# Designing a minibinder against BolA-like protein 3

How can a small helical protein grip a surface that mixes positive charges, polar groups, hydrophobic side chains and an exposed strand? BolA-like protein 3 poses this problem, since any polar group buried by a binder needs a partner to replace the water it loses.

Target sequence: MFASQTEGELKVTQVLKEKFPRATAIKVTDISGGCGAMYEIKIESEEFKEKRTVQQHQMVNQALKEEIKGMHGLRIFTSVPKH

Starting binder, 94 residues: GLSSIIKKLYKNFNPEPPMDYQIFFIDVIDSFYDAGFMDEEEIEYIAEELQEEFLKIKSFKKLRKIVELIVSGEFDSAKEFWKALKKIIKEAKQ

This is the structural model for those sequences.
Amino acid sequence: MFASQTEGELKVTQVLKEKFPRATAIKVTDISGGCGAMYEIKIESEEFKEKRTVQQHQMVNQALKEEIKGMHGLRIFTSVPKH
Amino acid sequence: GLSSIIKKLYKNFNPEPPMDYQIFFIDVIDSFYDAGFMDEEEIEYIAEELQEEFLKIKSFKKLRKIVELIVSGEFDSAKEFWKALKKIIKEAKQ
């Protein structure tokens, strides 16, 4: 695939896979024009079960605490697998 | 109250990247929920809106001003807080 992920998208994805080993879907998109300043994150994981949406977002923020040092902002979408 | 929760969180607020400002407000509204000032539907709506609003603010100086104005304010309800915050953010984008 020649329309590839940026290095930042790949790095954030790898960290999320490590921190959420039961995640069933992870999609990271640079929404700052490739500058790595802003990301949209879609993540589906059983680890979010029984958590309020804001708590789920806080879990993502904590997982990315080192990567956030280079970020302006995140758009986070979390979900729990239905199965 | 609401203002005391905000000031308590602000006391230890030591931001480095702009994302820390977004995190600060997420922590504020979660604390509002825990104290009974917001219900689950309100906090989910506001959290989603906060993400969208803070992505539009590019200036570190504007982010700092938003926090300082909110910390210095007084609020009788979560709705009043949210209305004030949206107004401050809108003015900061100018």

The structures and outcomes here are computed, with each predicted complex scored at its interface, and none is measured. Each candidate is built on and compared with the template, the best design so far.

## The strand and its neighboring loop

Binder Pro18, at the start of helix 2, touches target His72, while Leu55 in helix 3 lies against target Met38, Gly73, Leu74 and Arg75. What does P18T/L55I do?

Result: Predicted binding is reduced. Thr18 shifts to target Lys69, Ile55 keeps only Met38, and binder Met19 loses a backbone hydrogen bond to His72. Isoleucine branches closer to the backbone and may fit the strand less well, though either substitution could be responsible.

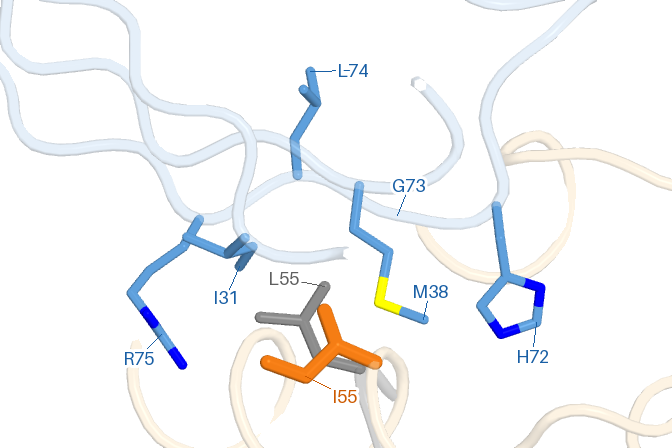
L55I near target Met38 and Gly73 to Arg75, with the old side chain gray, the new one orange and target residues blue. Throughout, dashed lines are the polar contacts of just the one model drawn; the text follows the consensus of the predictions, so the two can differ.

## The target helix and Arg52

Binder Glu44, in helix 3, rests on target Thr53 and hydrogen-bonds to it. How does the shorter, neutral side chain of E44N fare?

Result: Predicted affinity rises, and this candidate becomes the template. Asn44 only grazes target Thr53 and Val54, and binder Lys58 leaves target Met38, so the contacts do not explain the gain.

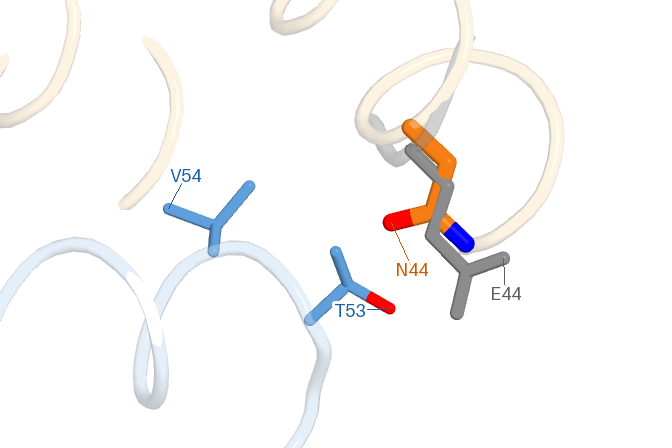
E44N beside target Thr53 and Val54.

Also in helix 3, binder Ile43 sits against target Val54, which Ala47 just brushes. What follows from I43L/A47M?

Result: The candidate scores below the template. Leu43 keeps Val54 and Met47 reaches target Thr53, Val54 and His57, but binder Ile26 and Asp30 stop packing against target Gln58. Added bulk on helix 3 may push helix 2 out of place.

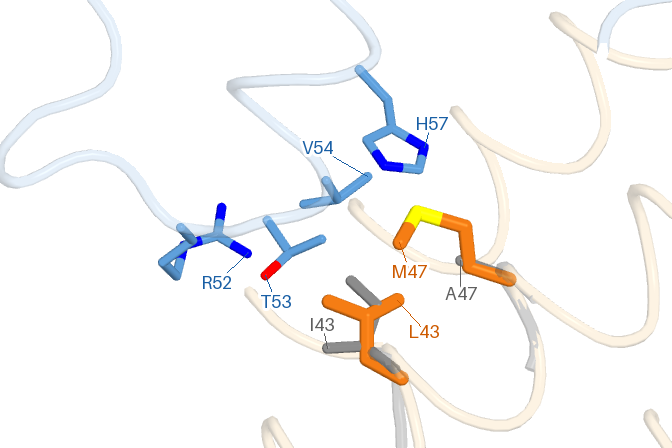
I43L/A47M with target Arg52, Thr53, Val54 and His57.

Binder Ile26, in helix 2, touches target Gln58, and Ile43 still meets Val54. What if both change, as I26L/I43E?

Result: Predicted affinity increases greatly, and both substitutions enter the template. Leu26 spans target Val54, His57 and Gln58, while Glu43 keeps Val54 and forms a salt bridge with target Arg52. Binder Ile29 and Glu40 also join the interface. Closer packing and charge pairing probably both help, but their shares are unknown.

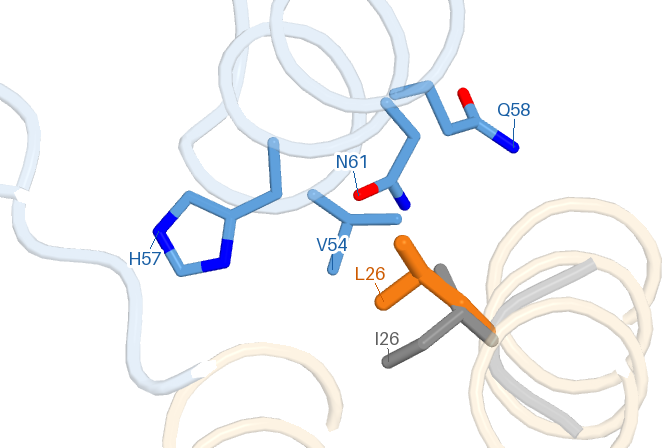
I26L against target Val54, His57, Gln58 and Asn61.

## Across the helix and strand

Binder Asp30 forms a salt bridge with target Arg52 and touches Val54 and Gln58, while Leu55 covers the strand. Does D30E/L55M, with its longer side chains, suit these places?

Result: Predicted binding is sharply reduced. Glu30 hydrogen-bonds to Gln58 but loses the salt bridge, and Met55 contacts target Ile31 and Met38 while abandoning Gly73 through Arg75. Keeping the charge or hydrophobicity seems insufficient when the shape changes.

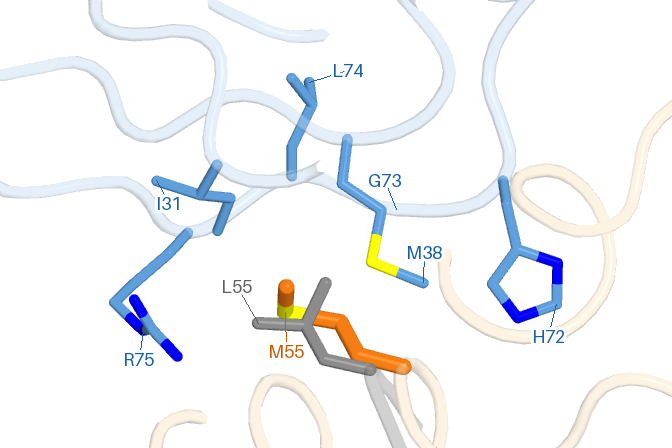
L55M among target Ile31, Met38 and His72 to Arg75.

Binder Asp34, further along helix 2, also pairs with target Arg52. What does an extra methylene do in D34E?

Result: Predicted binding is essentially unchanged, and the template stays. Glu34 keeps the salt bridge, suggesting that this position has room for either acid.

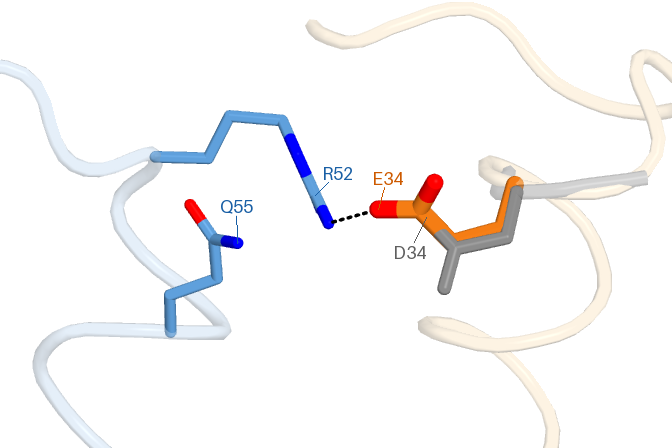
D34E near target Arg52 and Gln55.

Binder Glu48, in helix 3, has no steady partner on the target. What happens with the aromatic ring of E48Y?

Result: The substitution is predicted to be tolerated, without an advantage, and is not kept. Tyr48 lies against target Thr53, His57 and Phe77, and binder Asn44 gains a hydrogen bond to Thr53. More contact need not mean a better score.

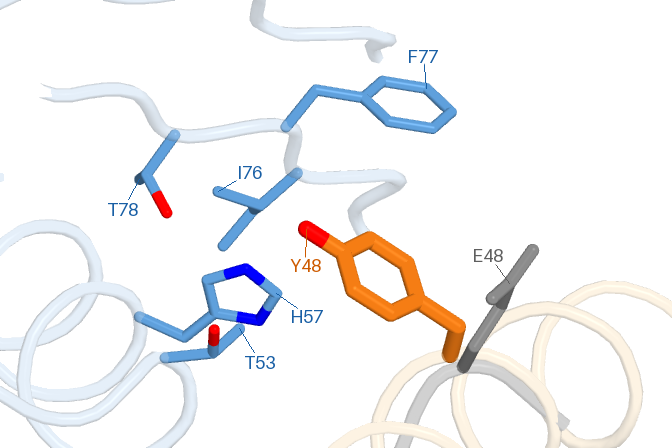
E48Y with target Thr53, His57 and Phe77.

## The binder's loops and their surroundings

Binder loop residues Pro17 and Lys58 meet the target at Ile68 and Lys69 and, faintly, at His72, respectively. Asn44 grazes target Thr53 and Val54, and Phe60 in helix 4 has no steady target contact. How does P17R/N44D/K58R/F60L compare?

Result: It scores above the template and replaces it. Arg58 settles against target Met38, while Asp44 and Leu60 remain peripheral. Binder Met19 regains packing on His72 but loses backbone hydrogen bonds to Met71 and His72, and Arg17 puts a positive charge near target Lys69. With such mixed changes, no single substitution can take the credit.

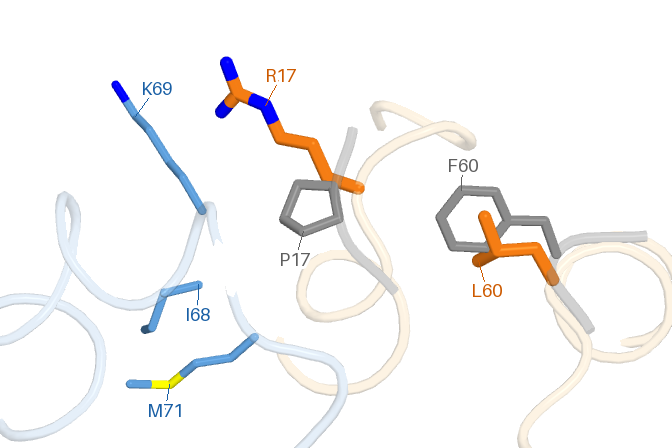
P17R/F60L, with target Ile68, Lys69 and Met71.

Binder Pro18 still rests on target His72. What does P18I do by itself?

Result: Predicted affinity falls. Ile18 keeps His72, but neighboring Met19 loses target Met71. Proline is comfortable at the start of a helix, and its rigid ring may help position Met19.

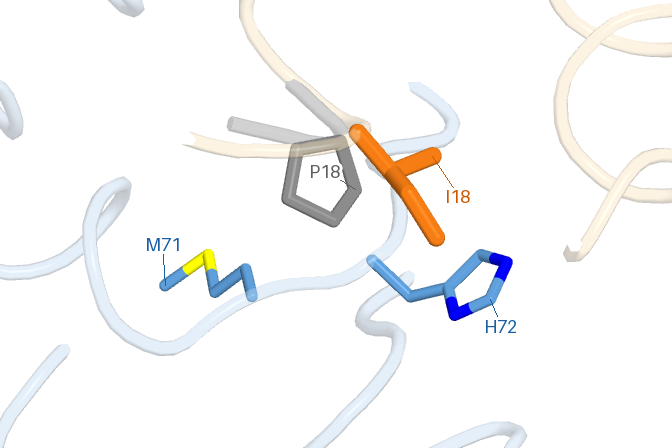
P18I beside target Met71 and His72.

## Both ends of the site

Binder Gln22 hydrogen-bonds to the backbone of target Leu74, Glu43 pairs with Arg52, Phe54 brushes His72, and Leu55 covers Ile31, Met38 and the strand. What comes of Q22Y/E43R/F54I/L55I?

Result: The candidate scores far below the template, and no reliable binding arrangement emerges. Arg43 would plausibly repel target Arg52, and tyrosine lacks glutamine's amide for gripping the strand, but the effects cannot be separated.

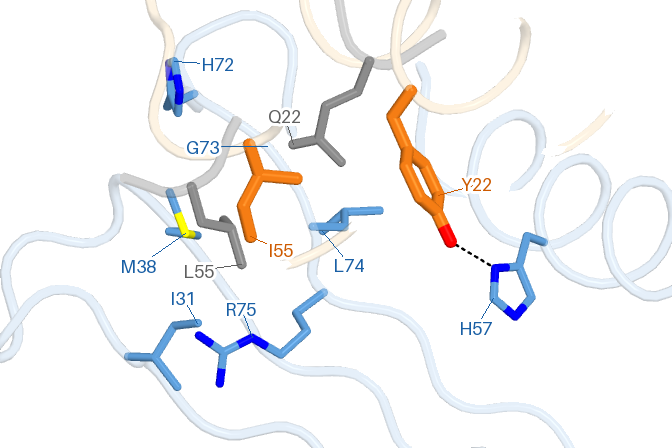
Q22Y/L55I with target Met38, His57 and His72 to Arg75.

Neither binder Glu48 nor Lys87, in helix 5, holds a steady target contact. What does E48Y/K87R do on this template?

Result: Predicted binding is about the same, so neither is retained. Tyr48 again meets target Thr53, His57 and Phe77, now hydrogen-bonding to His57, while Arg87 stays clear of the target. The new contacts may merely repay the cost of displacing water.

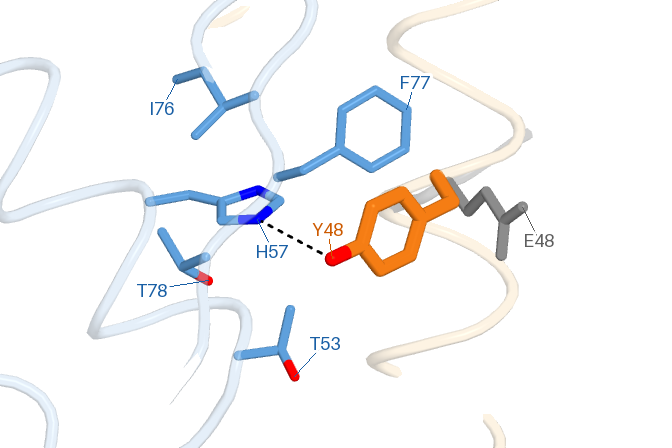
E48Y near target Thr53, His57, Ile76 and Phe77.

## Helix 2 and its neighbors

Binder Asp27 hydrogen-bonds to target Gln58, and loop residue Phe37 has no lasting target contact. How does D27N/F37Y fare?

Result: The pair is predicted to be tolerated, scoring level with the template, which stays. Asn27 preserves the hydrogen bond, and Tyr37 finds no partner.

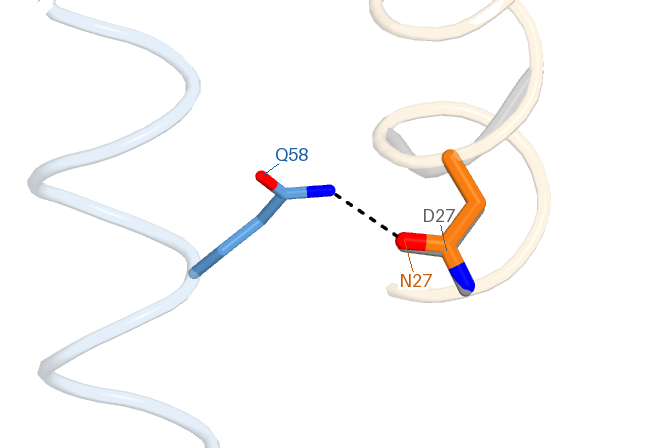
D27N facing target Gln58.

What about D27N alone, removing the binder's charge opposite target Gln58?

Result: Predicted binding is again effectively unchanged, and Asp27 remains. The hydrogen bond survives, probably because neutral glutamine can partner an amide as well as a carboxylate.

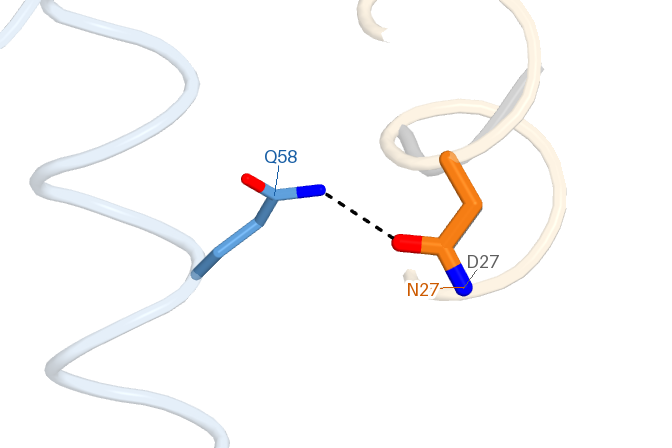
D27N on its own, with target Gln58.

Binder Leu26 spans target Val54, His57 and Gln58, Tyr33 leans on target Arg52, and Asp34 and Glu43 form salt bridges with that arginine. What is the effect of L26M/Y33H/D34E/E43D?

Result: Predicted affinity decreases steeply. Met26 loses Gln58, and although His33 hydrogen-bonds to Arg52, neither Glu34 nor Asp43 holds a target contact. D34E was tolerated alone, which points to the other changes or their combination. Aspartate may be too short at position 43.

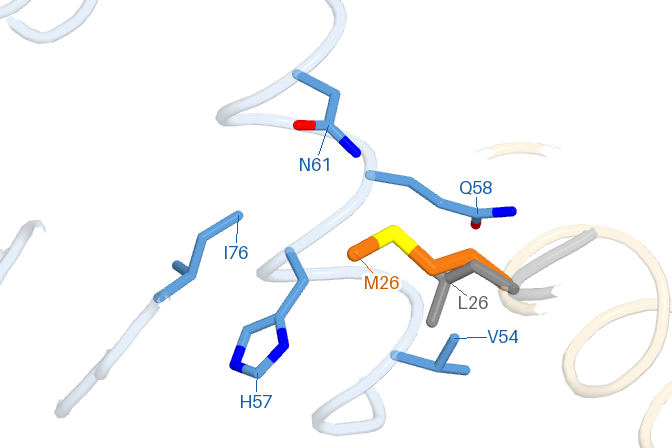
L26M with target Val54, His57, Gln58 and Asn61.

Binder Pro18 touches target His72, and loop residue Ile57 makes a backbone hydrogen bond to it. Glu40 rests against target Arg52, the partner of Glu43. What does P18T/E40D/E43K/I57Q bring?

Result: The combination is predicted to be severely damaging, and its placement on the target is too uncertain to assign contacts. As with Arg43, repulsion between Lys43 and target Arg52 is a likely contributor, though it is not tested alone.

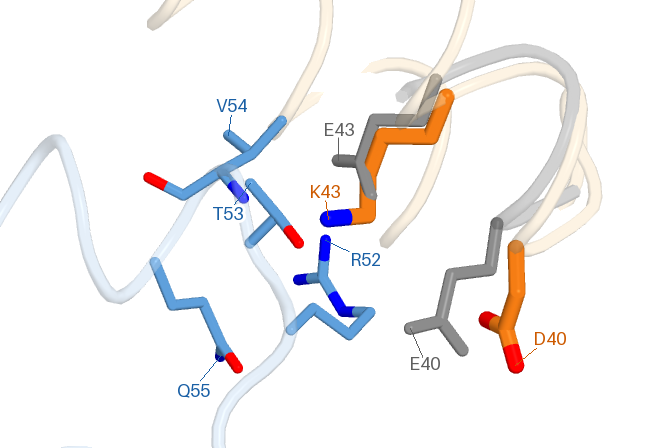
E40D/E43K laid onto the earlier design's pose, near target Arg52 to Gln55.

Binder Met19 nestles among target Ile68, Met71, His72, Gly73 and Leu74. How does M19Y fit there?

Result: Predicted binding is reduced. Tyr19 gains a hydrogen bond to target Asn61 but gives up Met71 and His72. Flexible methionine probably follows this surface better than a rigid ring does.

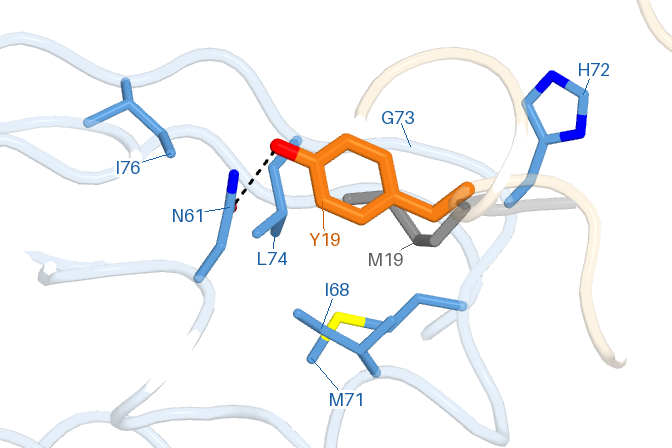
M19Y among target Asn61, Ile68 and Met71 to Leu74.

## Around Gln58 and Arg52

Binder Asp27 partners target Gln58, and Asp34 partners Arg52. What happens when their substitutions are combined as D27N/D34E?

Result: The candidate scores about even with the template and is not adopted. The hydrogen bond and salt bridge both persist, consistent with some latitude at each position.

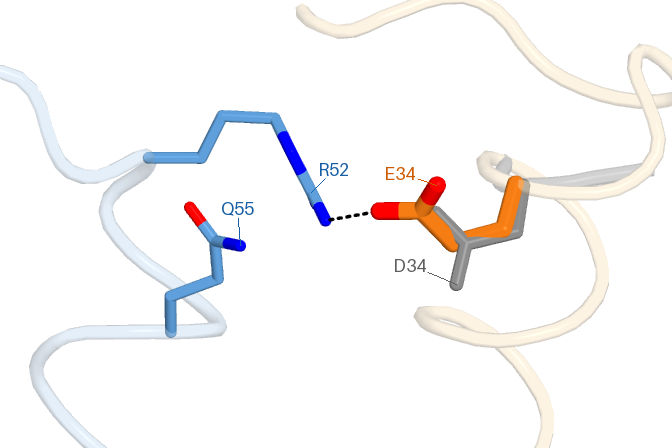
D34E with target Arg52 and Gln55.

Binder Tyr33 and Glu43 engage target Arg52, while Phe54 brushes target His72 and Ile57 bonds to it through the backbone. How does Y33N/E43Q/F54L/I57H compare?

Result: Predicted affinity falls a long way. Asn33 and Gln43 both hydrogen-bond to Arg52, but the salt bridge from position 43 is gone. The His72 contacts persist, while binder Arg58 leaves target Met38 and Glu52 stops packing on Arg75. Neutral hydrogen bonds may be a poor exchange for charge pairing, although the other substitutions could contribute.

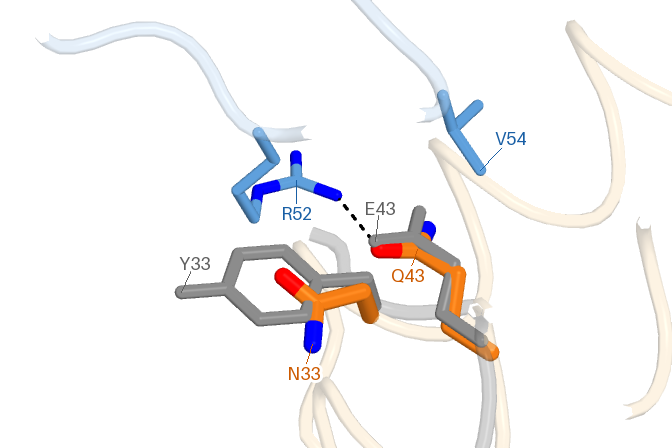
Y33N/E43Q beside target Arg52 and Val54.

## What the target asks of a binder

The best design carries P17R/I26L/I43E/N44D/K58R/F60L. It scores far above the start, and its interface is predicted with confidence.

Final binder: GLSSIIKKLYKNFNPERPMDYQIFFLDVIDSFYDAGFMDEEEEDYIAEELQEEFLKIRSLKKLRKIVELIVSGEFDSAKEFWKALKKIIKEAKQ

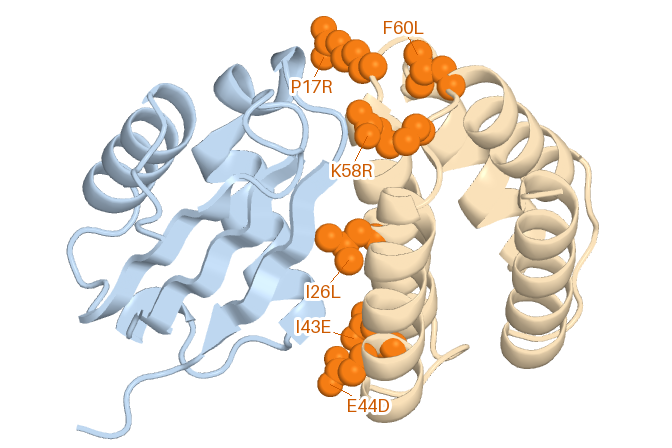
The final complex, with the target pale blue, the binder pale orange and side chains that differ from the start as orange spheres.

The predictions favor surrounding target Arg52 with acids: aspartate at binder position 30, either acid at 34 and glutamate at 43, with Tyr33 and Glu40 alongside. Every candidate that replaces Glu43 scores far lower, though each carries other substitutions too. Along the target helix, the favored arrangement puts binder Leu26 against Val54, His57 and Gln58, with aspartate or asparagine at 27 bonding to Gln58.

At the strand and loop, the predictions favor binder Pro18, flexible Met19 and leucine at 55. Binder Gln22 and Gln51 bond to the target backbone, and Glu52 pairs with target Arg75, although none of these is tested alone.

The models argue against a positive or shortened side chain at binder position 43, a ring at 19, and reshaping Leu55. Extra contact from position 48 brings no predicted gain, so fit and charge pairing appear to matter more than added surface.